# Side-chain replacements in a minibinder for ribosomal protein eL18

The target is the archaeal large ribosomal subunit protein eL18.

Target sequence: MKKLRKTNATLLQLIETMRSKGYSEGVPLWVALSKRLSKPSRRMSEVNISTLNRYASENEIAVVPGKVLGSGELDHKVTVAAFKFTESARRKIEENGKALTLNELMEQNPTGSNVRIIGG

Starting binder sequence: HPLNEDEKEEMLMWLAITGLRAYRQGMSEEEAVRFFRRNARRKGRGEEDIQEHEEILREVISQ

A model of the two together, with the target as the first chain:
Amino acid sequence: MKKLRKTNATLLQLIETMRSKGYSEGVPLWVALSKRLSKPSRRMSEVNISTLNRYASENEIAVVPGKVLGSGELDHKVTVAAFKFTESARRKIEENGKALTLNELMEQNPTGSNVRIIGG
Amino acid sequence: HPLNEDEKEEMLMWLAITGLRAYRQGMSEEEAVRFFRRNARRKGRGEEDIQEHEEILREVISQ
Repeated sequence: MKKLRKTNATLLQLIETMRSKGYSEGVPLWVALSKRLSKPSRRMSEVNISTLNRYASENEIAVVPGKVLGSGELDHKVTVAAFKFTESARRKIEENGKALTLNELMEQNPTGSNVRIIGG
Repeated sequence: HPLNEDEKEEMLMWLAITGLRAYRQGMSEEEAVRFFRRNARRKGRGEEDIQEHEEILREVISQ
């Protein structure tokens, strides 16, 4: 089995879980995120730390339907959920904030309140 | 116009997701795979692409 096939299997399961939870819990945000994650891998969002610094406030949870990259610096704490983080991105976020998986986001914030999508 | 490769991949992913949901809702693995394959053929997808996404669907089901 190719390594790419295992990544797609993980993504497929995540998309189904998010979509299902969005409908069962009445949270349109999870459905919207599932649609964004269904894009081909090469079109998946990639968001740098500098973009998070510009657009994510510490009063909300940022969600990236894709990968967070380590370029840039944070001048405030952020709570960020994403499909993937580079090691450097996770480290920079965790200095004062929190990096979550998308499953962790849905578990810890089941209503989807106070969540802002960053990236495309 | 004909679908580009991105549109084909996106369609196949969504069809595989519907197959997984059918399995979670009570279809057997083989019923869910047949459901996926039938829908993909109806949408004009080629057998190689169908088989690739069938393998992904089966892998998720087996987890």

All structures and binding effects here are computed and would need confirming by experiment.

## Val60Ile

For the Val60Ile variant, predicted affinity declines. Val60, on the binder's third helix, rests against the target's Ala9, Leu12 and Gln13. Isoleucine adds just one carbon, yet this candidate cannot be placed reliably on the target. Crowding is plausible, though there are no new contacts to check. The starting design stays.

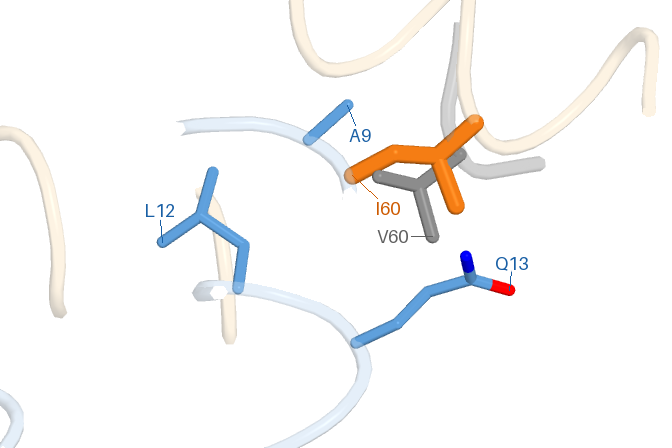
Val60Ile, with the old side chain in gray, the new one in orange, and target Ala9, Leu12 and Gln13 in blue. Here and below, any dashes link polar atoms that lie close in one sampled model; only those that persist from model to model count as bonds in the text.

## Val60Ala

Following Val60Ala, the binder is expected to hold the target far more tightly. Alanine still touches target Ala9 and Leu12, and its backbone now hydrogen-bonds to Gln13. The binder's first helix gains contacts too: its Leu20, Arg21 and Arg24 reach target Gln13, Glu16 and Thr17, respectively. A smaller side chain probably lets the whole binder settle closer. This becomes the best design so far.

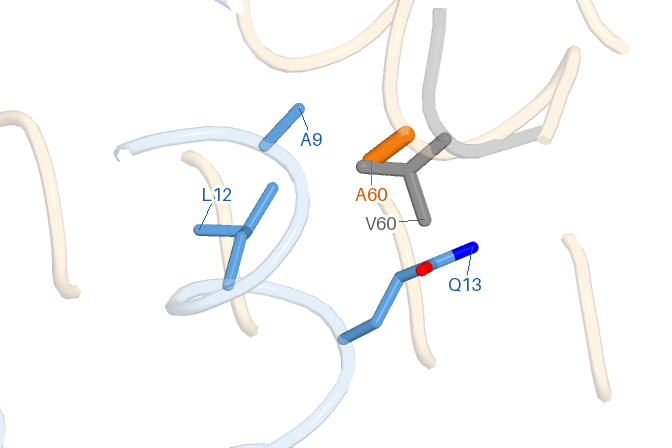
Val60Ala beside target Ala9, Leu12 and Gln13.

## Leu20His/Glu55Trp

Against the best design so far, Leu20His/Glu55Trp ranks far lower for predicted binding. Binder Leu20 lies across target Leu12, Gln13 and Glu16, whereas the more polar histidine reaches only Leu12. On the third helix, tryptophan leans on target Arg5 without glutamate's salt bridge. Poorer packing around Leu12 may matter, but either replacement could be responsible, and neither is kept.

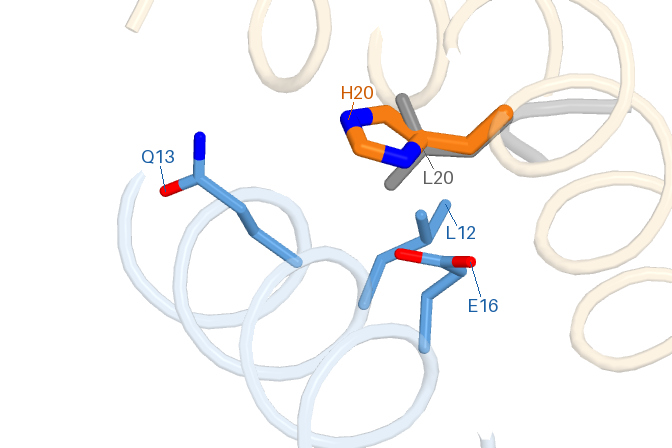
Leu20His beside target Leu12, Gln13 and Glu16.

## Glu55Gln

Little effect on affinity is expected from Glu55Gln. Glutamine has roughly glutamate's shape without its charge, and the salt bridge to target Arg5 fades to a glancing contact. That bridge therefore seems dispensable, and its loss is unlikely to explain the previous candidate. The binder keeps Glu55.

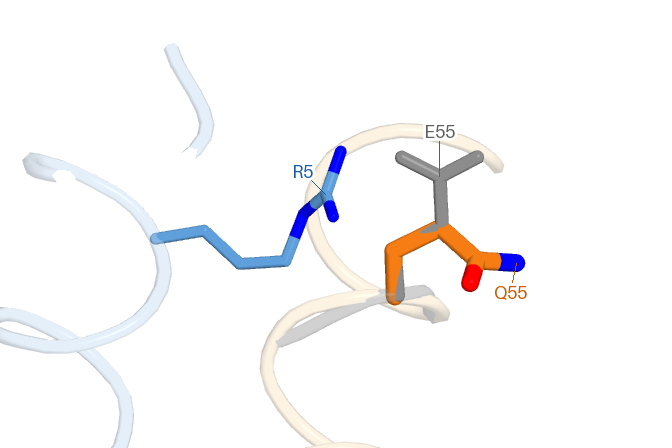
Glu55Gln near target Arg5.

## Ala60Tyr

For Ala60Tyr, computed affinity falls sharply. Alanine fits against target Ala9 and Leu12, but with tyrosine no dependable bound arrangement emerges. Together with the valine and isoleucine results, this suggests there is little room between the helices here. Alanine stays.

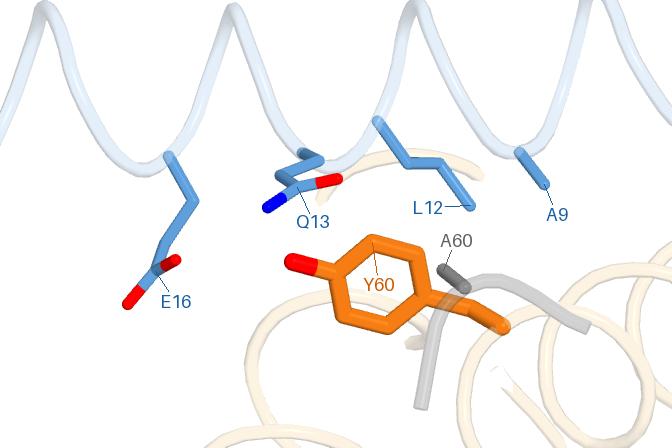
Ala60Tyr with target Ala9, Leu12, Gln13 and Glu16.

## Glu5Asp/Asp6Glu

After Glu5Asp/Asp6Glu, the binder is predicted to bind less tightly. At the start of its first helix, position 5 loses a faint contact with target Arg42, while position 6 keeps its salt bridges to Arg42 and Arg43. Other contacts shift both ways: binder Glu9 loses a bridge to target Arg42, and binder Arg21 gains one to target Glu16. Charge is conserved, so side-chain length may matter. The pair is dropped.

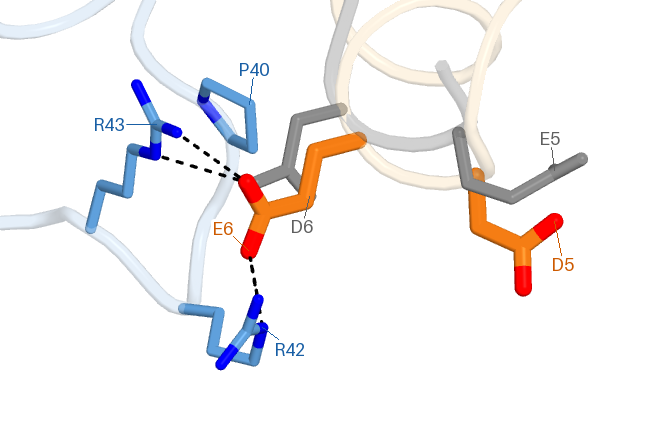
Glu5Asp/Asp6Glu near target Pro40, Arg42 and Arg43.

## Glu55Tyr/Glu59Tyr

Compared with the best design so far, Glu55Tyr/Glu59Tyr ranks much lower for modelled binding. Binder Tyr55 touches target Arg5 without a salt bridge, and binder Tyr59 adds target Lys6 to the existing Ala9 contact. Two bulky, neutral rings may suit this positively charged stretch poorly, although their effects cannot be separated. Both glutamates remain.

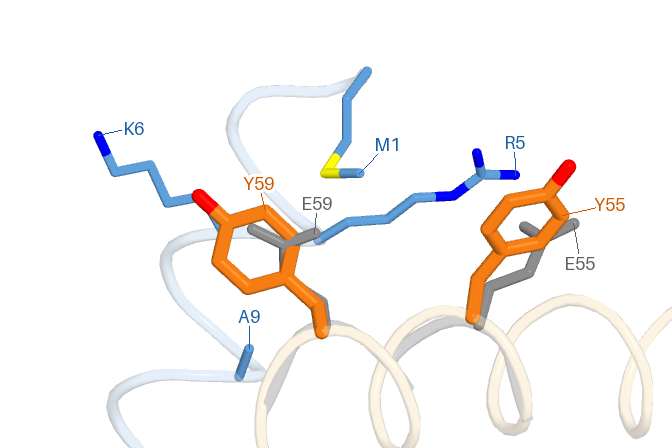
Glu55Tyr/Glu59Tyr with target Met1, Arg5, Lys6 and Ala9.

## Ile17Val/Arg21His

The predicted effect of Ile17Val/Arg21His on affinity is beneficial. In the first helix, valine preserves isoleucine's contacts with target Leu12, Ile15 and Glu16. Binder Arg21 holds a positive charge near target Arg19; the mostly neutral histidine removes it and hydrogen-bonds to target Glu16 and Ser20. Relief of repulsion is a reasonable explanation, though valine may contribute. Both replacements carry forward.

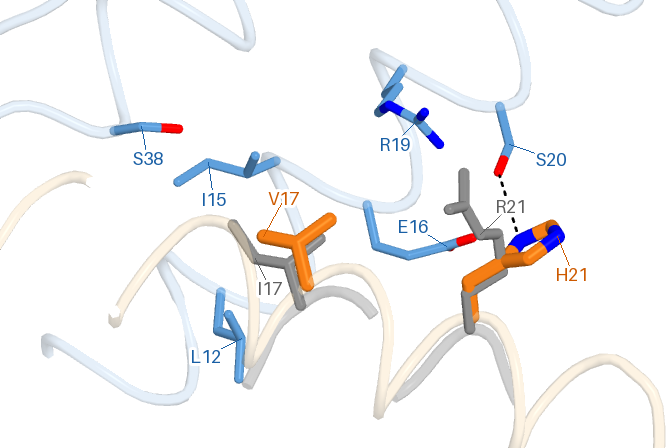
Ile17Val/Arg21His among target Leu12, Ile15, Glu16, Arg19 and Ser20.

## Thr18Asp/Asp49Leu

For the Thr18Asp/Asp49Leu variant, modelled affinity improves. Binder Thr18 has no lasting target contact, but aspartate there forms a salt bridge with target Arg19, which binder Val17 now touches too. Position 49, on the third helix, has no steady contact before or after. The new charge pair is the visible explanation, but an indirect effect of leucine remains possible. Both join the best design so far.

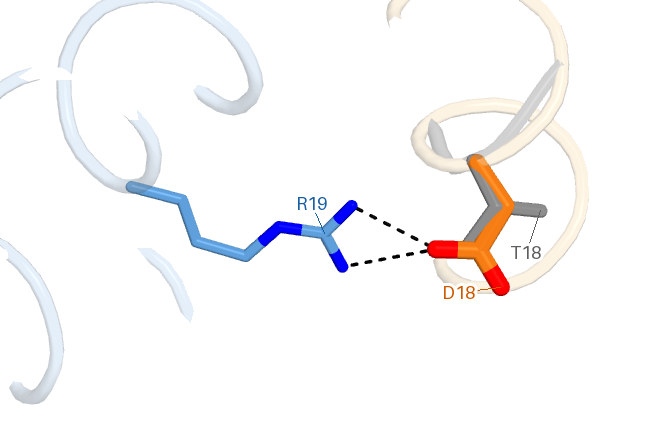
Thr18Asp beside target Arg19.

## Trp14Tyr/Glu55Asp

Following Trp14Tyr/Glu55Asp, the binder is expected to bind about as tightly as the best design so far. Its first-helix Trp14 spans target Ile15, Arg19, Ser34, Lys35 and Ser38, while tyrosine reaches only Ser38. Aspartate at 55 keeps the bridge to target Arg5. The contacts do not explain why losing so much packing costs so little. Neither replacement is adopted.

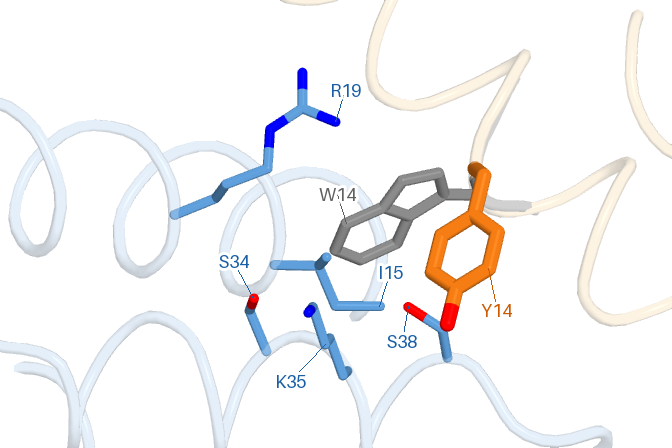
Trp14Tyr with target Ile15, Arg19, Ser34, Lys35 and Ser38.

## Glu59Asp

Glu59Asp ranks about level with the best design so far for predicted binding. The shorter acid exchanges packing against target Arg5 and Ala9 for a salt bridge to Arg5, and binder Gln63 gains a hydrogen bond to target Thr10. Gains and losses may cancel. Glutamate stays.

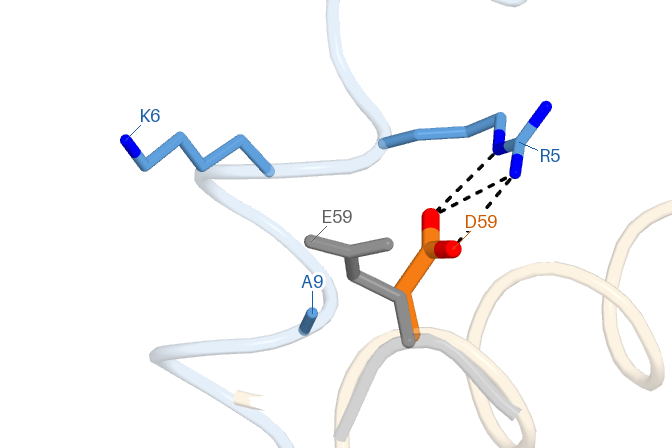
Glu59Asp near target Arg5, Lys6 and Ala9.

## Arg24Ser/Gln63Trp

The computed effect of Arg24Ser/Gln63Trp on affinity is detrimental. Binder Arg24 makes a salt bridge to target Glu16 and a hydrogen bond to Thr17; the short, uncharged serine only grazes Glu16. At the binder's tail, tryptophan trades glutamine's contact with target Gln13 for Lys6 and Ala9. Losing arginine's reach and charge is a likely cost, though not tested alone. The candidate is set aside.

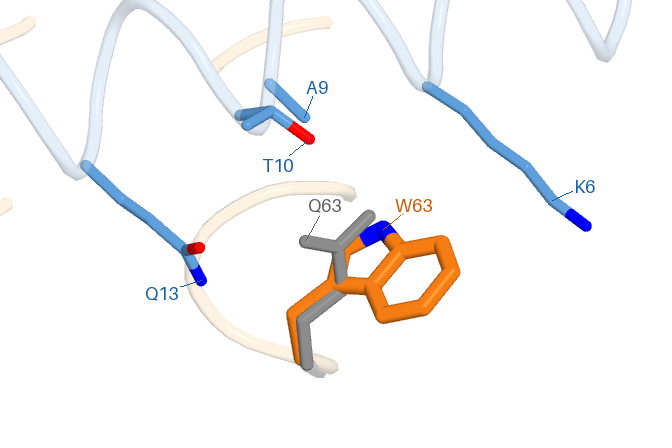
Gln63Trp with target Lys6, Ala9, Thr10 and Gln13.

## Val17Ala/His53Phe

For Val17Ala/His53Phe, predicted affinity holds steady. Alanine gives up valine's contacts with target Leu12 and Ile15, keeps Glu16, and makes a backbone hydrogen bond to Arg19, which may compensate. Binder position 53, on the third helix, makes no persistent target contact with either side chain. Neither replacement is kept.

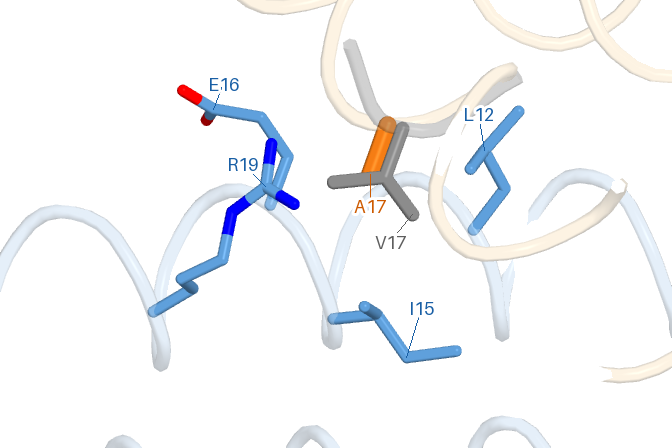
Val17Ala beside target Leu12, Ile15, Glu16 and Arg19.

## Trp14Asp

With Trp14Asp, the binder is modelled to bind about as tightly as before. Tryptophan's broad packing gives way to a hydrogen bond with target Ser38. As the tyrosine candidate also suggests, the large ring seems to contribute less than its footprint implies. The binder retains Trp14.

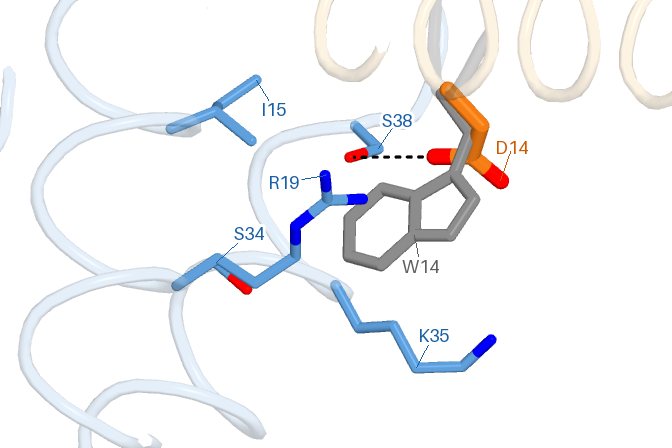
Trp14Asp with target Ile15, Arg19, Ser34, Lys35 and Ser38.

## Val17Phe/Ala60Ile

Against the best design so far, Val17Phe/Ala60Ile ranks far lower for computed binding. Binder Val17 and Ala60 both touch target Leu12, from different helices, and enlarging them leaves no trustworthy model of the complex. Isoleucine at 60 is already unfavorable in the starting design, so phenylalanine's share is unknown. Both are discarded.

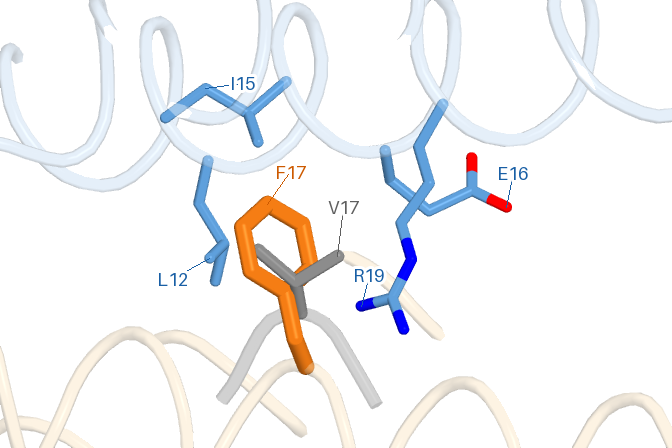
Val17Phe beside target Leu12, Ile15, Glu16 and Arg19.

## Glu10Asp/Leu57Phe

The expected effect of Glu10Asp/Leu57Phe on affinity is strongly detrimental. In the first helix, position 10 swaps contact with target Ser38 for a salt bridge to Arg43, and binder Asp6 loses touch with target Pro40. In the third, phenylalanine meets target Leu12 as leucine does. Its ring may crowd the interface, but the contacts do not settle the cause. The pair is not kept.

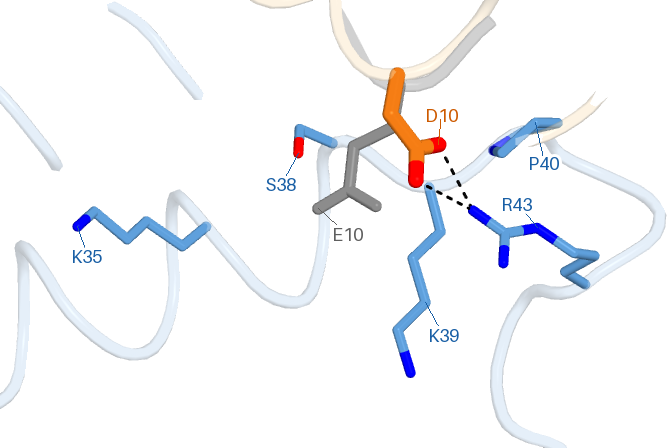
Glu10Asp near target Lys35, Ser38, Lys39, Pro40 and Arg43.

## The final design

The best design overall carries Ile17Val/Thr18Asp/Arg21His/Asp49Leu/Val60Ala. Its interface is confidently modelled, and its predicted binding is far better than the starting design's.

Final sequence: HPLNEDEKEEMLMWLAVDGLHAYRQGMSEEEAVRFFRRNARRKGRGEELIQEHEEILREAISQ

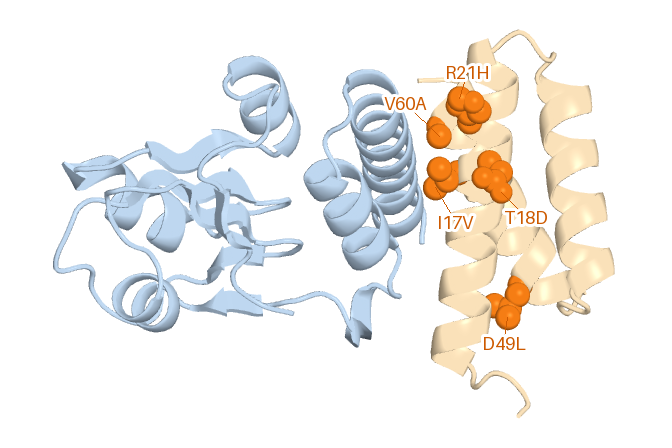
The final complex, with the target in pale blue, the binder in pale orange, and side chains that differ from the start as orange spheres.

## What this target wants from a binder

The predictions favor a compact nonpolar surface around target Leu12, supplied by binder Met13, Ala16, Val17, Leu20, Ile56, Leu57 and Ala60. The clearest preference is for a small side chain at 60, where alanine outranks valine, isoleucine and tyrosine.

Around that core, they favor complementary polar groups: binder Asp6 facing target Arg42 and Arg43, binder Asp18 facing target Arg19, and binder His21 and Arg24 facing target Glu16. These preferences rest on paired replacements and are less certain. Binder position 14 tolerates quite different side chains, 55 accepts glutamine or aspartate, and 59 accepts either acid.

Above all, the predictions argue against bulk at binder position 60. More tentatively, they disfavor positive charge beside target Arg19, and aromatic rings at binder positions 17, 20, 55, 57 and 59.